Side-chain requirements of a nanobody designed against a sigma-70 region 4 domain protein

The target was an RNA polymerase sigma-70 region 4 domain-containing protein from sordariomyceta.

Target sequence: MAPNTDIATRALVVALKAPCSGKTSPEVAEISGLSIRQVDRIYARAIENGFDPNARPLILKDEHLRDRPRSGRPAKATE

Starting nanobody, numbered sequentially along the chain: QLQLVESGGGLVQAGGSLRLSCTASGFSYTMGWFRQGPGKEREFVASITWGFPFTYYADSVKGRFTISRDNAKNTLYLQMNSLKSEDTAVYYCATSKYYIIGPTPESLFDYWGKGTRVTVSS

Predicted structure:
Amino acid sequence: MAPNTDIATRALVVALKAPCSGKTSPEVAEISGLSIRQVDRIYARAIENGFDPNARPLILKDEHLRDRPRSGRPAKATE
Amino acid sequence: QLQLVESGGGLVQAGGSLRLSCTASGFSYTMGWFRQGPGKEREFVASITWGFPFTYYADSVKGRFTISRDNAKNTLYLQMNSLKSEDTAVYYCATSKYYIIGPTPESLFDYWGKGTRVTVSS
Repeated sequence: MAPNTDIATRALVVALKAPCSGKTSPEVAEISGLSIRQVDRIYARAIENGFDPNARPLILKDEHLRDRPRSGRPAKATE
Repeated sequence: QLQLVESGGGLVQAGGSLRLSCTASGFSYTMGWFRQGPGKEREFVASITWGFPFTYYADSVKGRFTISRDNAKNTLYLQMNSLKSEDTAVYYCATSKYYIIGPTPESLFDYWGKGTRVTVSS
């Protein structure tokens, strides 16, 4: 099932904030329709979750784009 | 499993146009077209992302080919204009689980169609 439009907007924000685009947070906020605070939070979360802003090509994964509640945690085995 | 079905290939005169389609059985963040000409290695043609469509084109097709997708139908298109004999190839639809912006190696694509043949005659 396709992700909702919120994920599409988050992908746009992360892509435009990456250094190769040259855009500032106010510019990205204007383009995305989000507040500057939302833009900065989305980008910071992507970096925190492993997005590499200097990769070429840029590669965004599901975990970079999702806004999850402060959950936790890493090495969880589930088998 | 995600399946991809290309269509729209055929024989066309140089200078002509064709439109390729690829219907995917499920969602993917990035779809693209690759092609393999006679005696050549498969090469990247174009890619497009889901939602906001970041597009990227190989230099050899830029300005002549246009990639697009219909997200509601999981369908990818390639409009090919001003065709040249050098565009003769089997064209493959491919998808990636990653949202990819920029030149994309084959290794980042997970699923591939069987291809549709395009022949451009002079």

All structures and changes in binding were predicted by a model, and none was measured.

The first mutant, Phe54Leu/Tyr99Phe/Ile101Leu, ranked level with the starting design and was not kept. Binder Phe54 had covered the target's helical residues Leu12, Ala15 and Leu16, whereas leucine only grazed Leu12 and Ala15. Meanwhile, Phe99 added contact with target Leu65, and Leu101 with Leu58 and Leu60. The backbone hydrogen bonds from binder positions 99 and 101 to target strand residues Leu60 and Leu58 survived. Gains and losses may have cancelled.

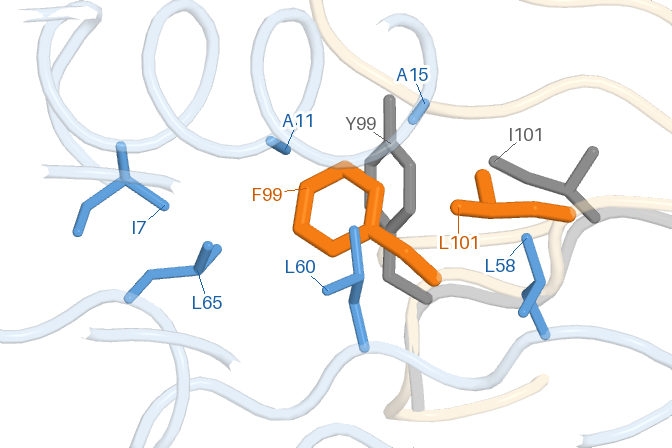
Tyr99Phe and Ile101Leu near target Ala11, Ala15, Leu58, Leu60 and Leu65, with old side chains gray, new ones orange and target residues blue. Throughout, dashed lines are the polar contacts of just the one model drawn; only those that persist from model to model count as bonds in the text.

Tyr99Ile ranked worse than the starting design. The binder's tyrosine had spanned target Ala11 in the helix and Leu60 in the strand. Isoleucine retained the packing and backbone bond with Leu60 but no longer reached Ala11, and binder Phe54 lost target Leu16. The shorter, branched side chain seemed less able to bridge helix and strand.

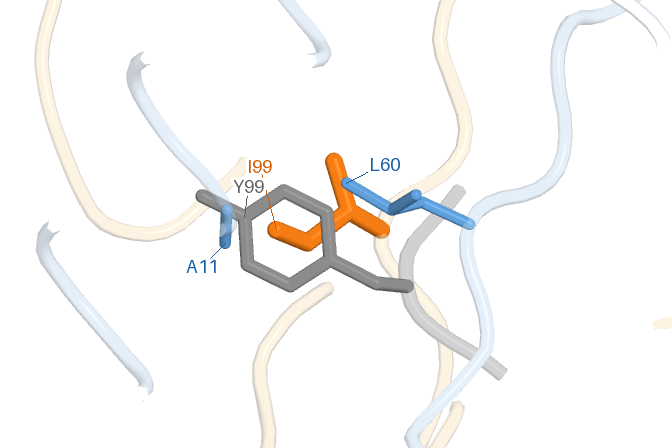
Tyr99Ile beside target Ala11 and Leu60.

Tyr99Phe was predicted to be harmless, though it brought no gain and was not adopted. Phenylalanine preserved the contacts with target Ala11 and Leu60, including the backbone bond, and also touched Ala15. This suggested that the aromatic ring mattered more here than the hydroxyl group.

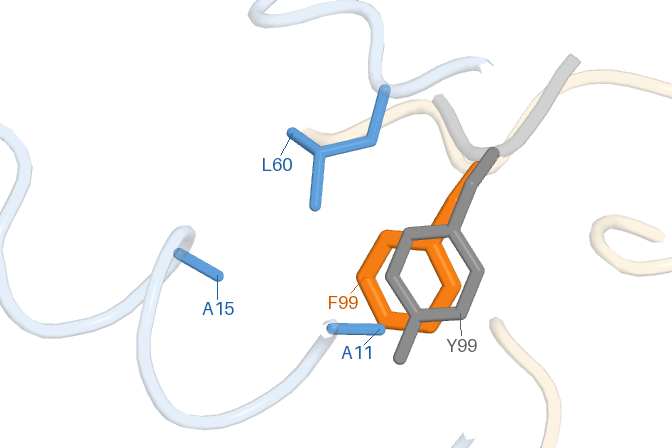
Tyr99Phe with target Ala11, Ala15 and Leu60.

With Trp50Leu, the modelled interface deteriorated relative to the starting design. Both side chains lay against Ala8 in the target helix, so the contacts alone did not explain the result. The broad indole may have covered this small alanine more fully than leucine could.

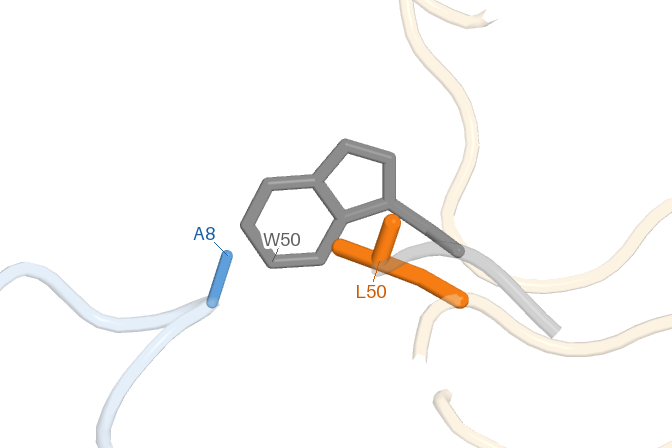
Trp50Leu at target Ala8, with the old binder superimposed on the new pose.

Phe27Leu/Ile101Val ranked higher and became the best design so far. Binder Phe27 had rested on target Ala2 and Pro3, while Leu27 found no lasting partner. Val101 kept the backbone bond to target Leu58 and packed against that residue, where isoleucine had touched Ala15. The smaller side chain may have fitted more comfortably beside the strand, although this mutant could not separate the two effects.

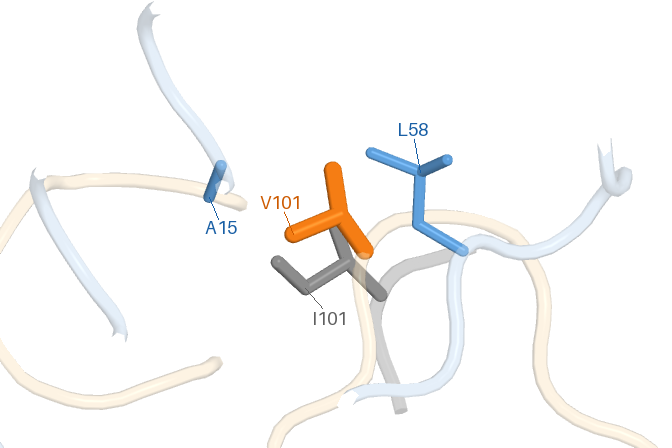
Ile101Val with target Ala15 and Leu58.

On that background, Trp50Leu/Phe52Val/Tyr99Thr was less likely to bind, by the model. Position 50 exchanged target Ala8 for Pro3. Binder Phe52, which by then lay against target Leu16, Lys23 and Ile31, gave way to a valine touching only Leu12. Thr99 held on to target Ala11 and Leu60 but lost Ala15. Removing three aromatic side chains probably thinned the hydrophobic cover, and Trp50Leu had already been unfavorable alone.

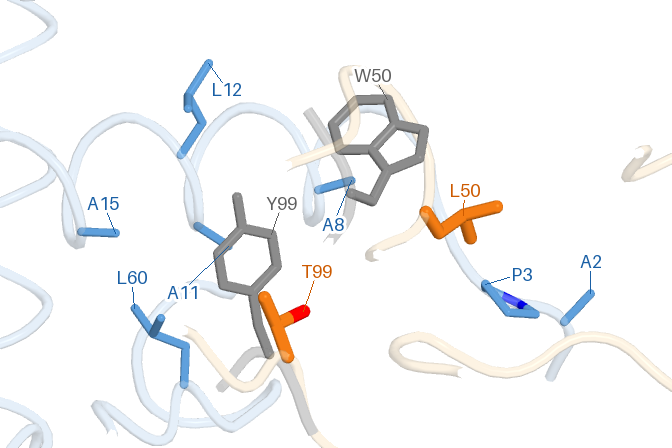
Tyr99Thr and Trp50Leu among target Pro3, Ala8, Ala11, Ala15 and Leu60.

Pro53Ile was predicted to be harmful. The binder's proline had made no persistent contact with the target. Isoleucine reached target Leu12, but the neighboring binder Phe52 lost Leu16. Because proline restricts the backbone, it may have held this loop in a shape worth more than the added contact.

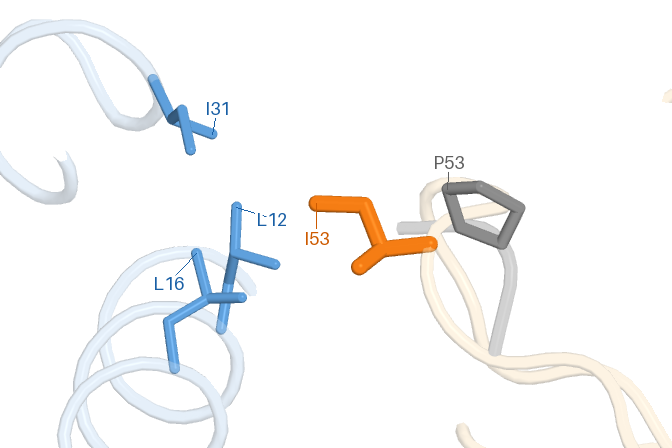
Pro53Ile near target Leu12, Leu16 and Ile31.

With Leu27Phe/Phe52Gly/Glu106Pro, the modelled interface improved, and all three mutations were carried forward. The restored Phe27 settled on target Ala8, while binder Tyr29 left Ala8 to lie against Asp62 and Leu65. Gly52 gave up target Leu16, Lys23 and Ile31 and only brushed Leu12, which binder Pro53 now contacted. Position 106 had no stable target contact before or after. Removing the ring at position 52 may have let the loops settle differently, but no single mutation could be credited.

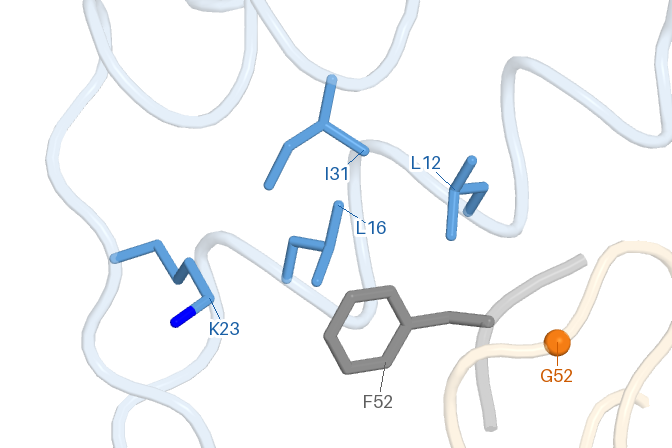
Phe52Gly with target Leu12, Leu16, Lys23 and Ile31.

Thr49Ala/Tyr99Phe/Ser107Tyr ranked about the same as the best design so far and was set aside. Binder positions 49 and 107 did not engage the target steadily in either form, and Phe99 reproduced the tyrosine's contacts with target Ala11, Ala15 and Leu60. Binder Tyr29 replaced Phe27 on target Ala8 and stopped packing against Asp62 and Leu65, apparently at little net cost.

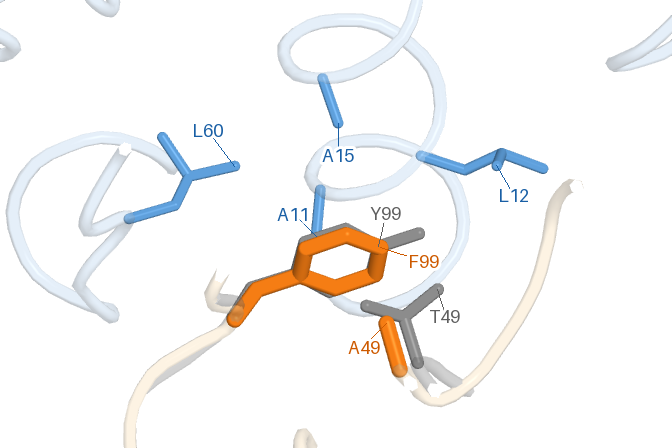
Tyr99Phe and Thr49Ala, shown with target Ala11, Leu12, Ala15 and Leu60.

The reversion Val101Ile ranked lower. Isoleucine preserved the packing and backbone bond with target Leu58 and additionally reached Cys20 in a target loop, while binder Tyr29 lost Leu65. This single change supported valine at position 101. The extra bulk may have disturbed the fit elsewhere, even though it added a local contact.

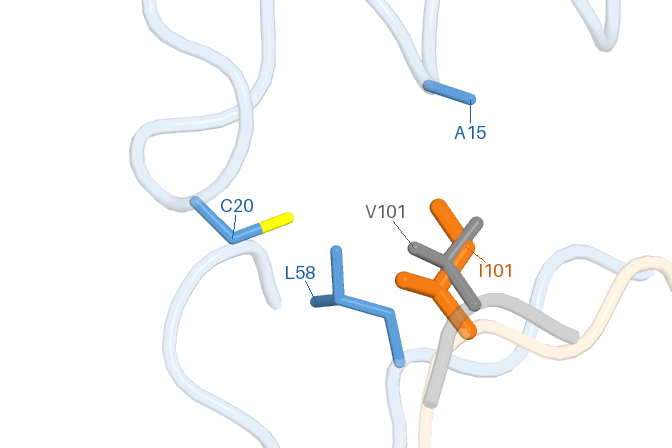
Val101Ile beside target Ala15, Cys20 and Leu58.

Thr49Ala/Tyr99Phe was predicted to be neutral, leaving the best design so far unchanged. Ala49 again had no lasting target contact. Phe99 kept its backbone bond to target Leu60, but its packing now involved only the helix, at Ala11, Leu12 and Ala15. Binder Pro53 lost Leu12, and Tyr29 traded its packing against target Asp62 and Leu65 for Ala8. Contacts thus seemed redistributed without overall benefit.

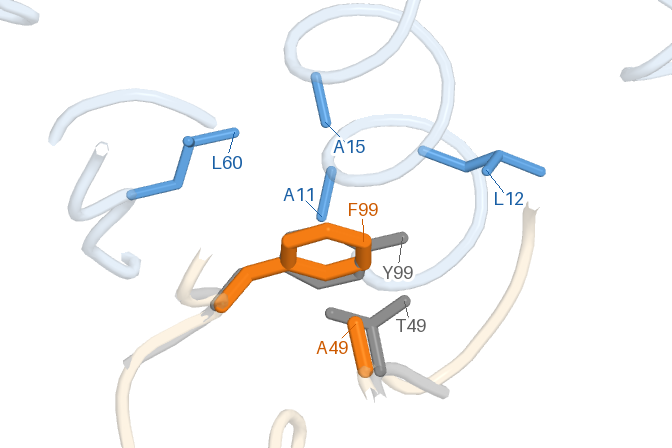
Thr49Ala and Tyr99Phe, with target residues Ala11, Leu12, Ala15 and Leu60 drawn.

Tyr29Gly was far less likely to bind, by the model. The binder's tyrosine had hydrogen-bonded to target Asp62 and lain against Ala11, Asp62 and Leu65. Glycine preserved none of this, and binder Phe27 also lost target Ala8. Tyrosine probably suited the site by offering both a ring for the nonpolar surface and a hydroxyl for the aspartate, and glycine may also have loosened the loop.

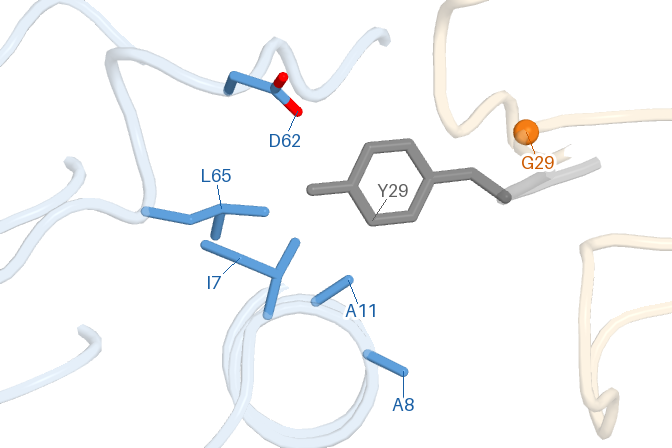
Tyr29Gly with target Ile7, Ala8, Ala11, Asp62 and Leu65.

Thr49Ala alone was predicted to be helpful and gave the new best design so far. Neither residue touched the target consistently. Binder Tyr29 lost its packing against target Asp62 and Leu65, and Pro53 lost Leu12, so the contacts did not account for the gain. An indirect effect on the adjacent Trp50 was possible. Both earlier mutants containing Thr49Ala had also carried Tyr99Phe, which may have masked the benefit.

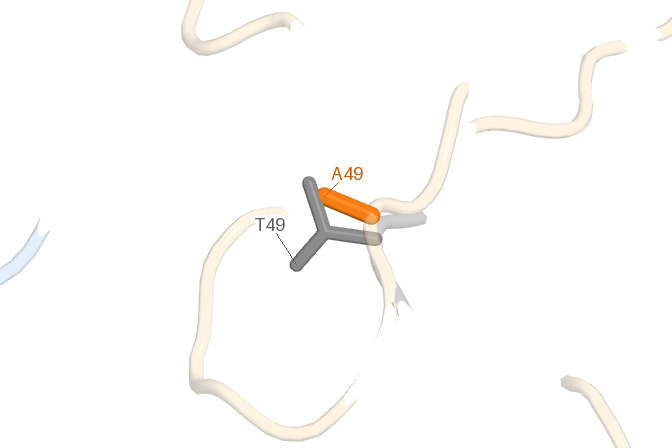
Thr49Ala, with no target residue near enough to be drawn.

When Tyr99Ile was made on this background, the modelled interface deteriorated sharply. Isoleucine kept the backbone bond to target Leu60 and packed there, but lost the tyrosine's contacts with Ala11 and Ala15. The binder shifted on the target: its Phe27 moved from Ala8 to Met1, Ala2 and Pro3, its Tyr29 lost Ala11, and its Phe54 lost Leu16. The ring at position 99 therefore appeared to help seat the whole nanobody against the helix.

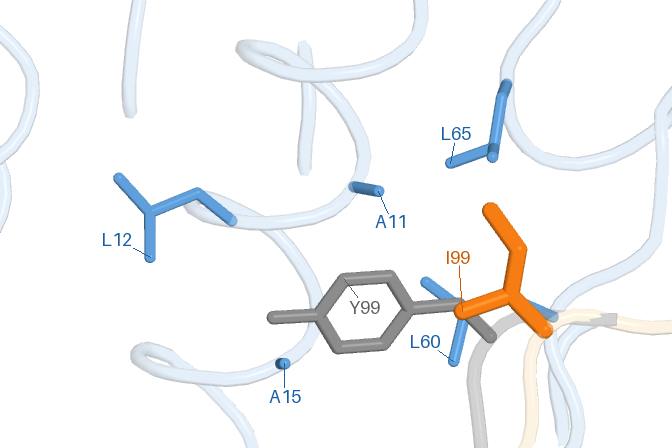
Tyr99Ile among target Ala11, Leu12, Ala15, Leu60 and Leu65.

Gly102Glu ranked far worse. The binder's glycine had only skimmed target Pro57. Glutamate packed against that proline, formed a salt bridge with target Arg56 and hydrogen-bonded to the backbone of Leu58, and binder Tyr29 regained its packing against Asp62 and Leu65. However, binder Val101 lost its backbone bond to Leu58, and Ile100 lost Pro57. The new side chain seemed to disrupt the strand pairing, at a cost its own interactions could not repay.

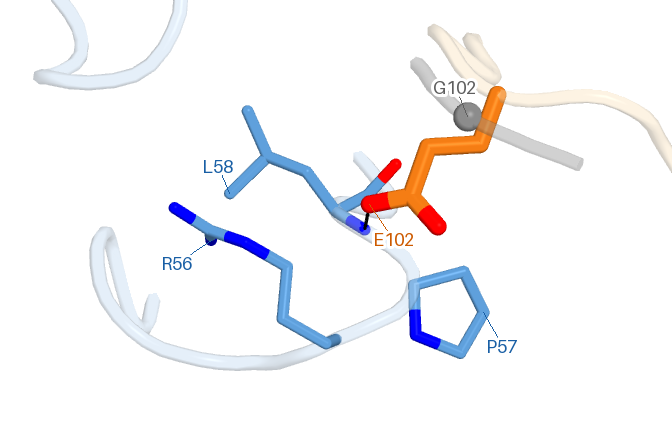
Gly102Glu with target Arg56, Pro57 and Leu58.

Trp50Asn/Tyr98Ile was predicted to be very harmful. The small, polar Asn50 made only glancing contact with target Ala8 and Leu12. Binder Tyr98 had lain across target Ile59 and Lys61, whereas isoleucine reached only Ile59. Elsewhere, binder Phe54 lost target Ser21 and Leu108 lost Ile59, although Tyr29 regained packing against Asp62. Reduced aromatic cover of both helix and strand was a plausible cause, but the share of each mutation remained unknown.

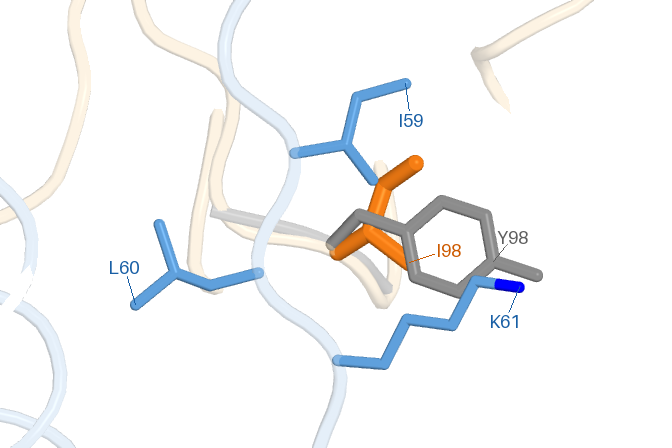
Tyr98Ile beside target Ile59, Leu60 and Lys61.

The best design overall carried Thr49Ala/Phe52Gly/Ile101Val/Glu106Pro, with position 27 back at its original phenylalanine. It ranked far higher than the starting nanobody, and its interface was predicted with confidence.

Final sequence: QLQLVESGGGLVQAGGSLRLSCTASGFSYTMGWFRQGPGKEREFVASIAWGGPFTYYADSVKGRFTISRDNAKNTLYLQMNSLKSEDTAVYYCATSKYYIVGPTPPSLFDYWGKGTRVTVSS

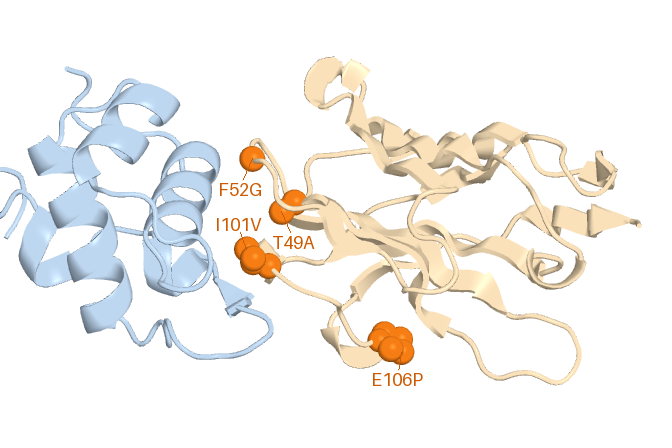
The whole final complex, with the target pale blue, the binder pale orange and the side chains that differ from the start as orange spheres.

Taken together, the predictions favored a binder that paired with the target's strand and covered the nearby helix with aromatic side chains. The pairing ran through backbone bonds from binder positions 99 and 101 to target Leu60 and Leu58. Position 99 did best with a ring reaching the helix at Ala11 and Ala15, either tyrosine or, with less support alongside Ala49, phenylalanine. Valine was preferred to isoleucine at 101, and glycine to glutamate at 102. The model also favored Tyr29, hydrogen-bonded to target Asp62, and the large Trp50 over target Ala8, with alanine beside it at 49. Binder Phe27, Phe54, Tyr98, Ile100 and Leu108 completed the largely hydrophobic surface, although neither they nor Gly52 and Pro106 were tested singly.

The predictions argued against replacing the rings at positions 29, 50 and 99 with smaller, nonaromatic residues, and against exchanging Pro53 for isoleucine. They also disfavored added contacts, even a salt bridge, that came at the expense of the backbone pairing.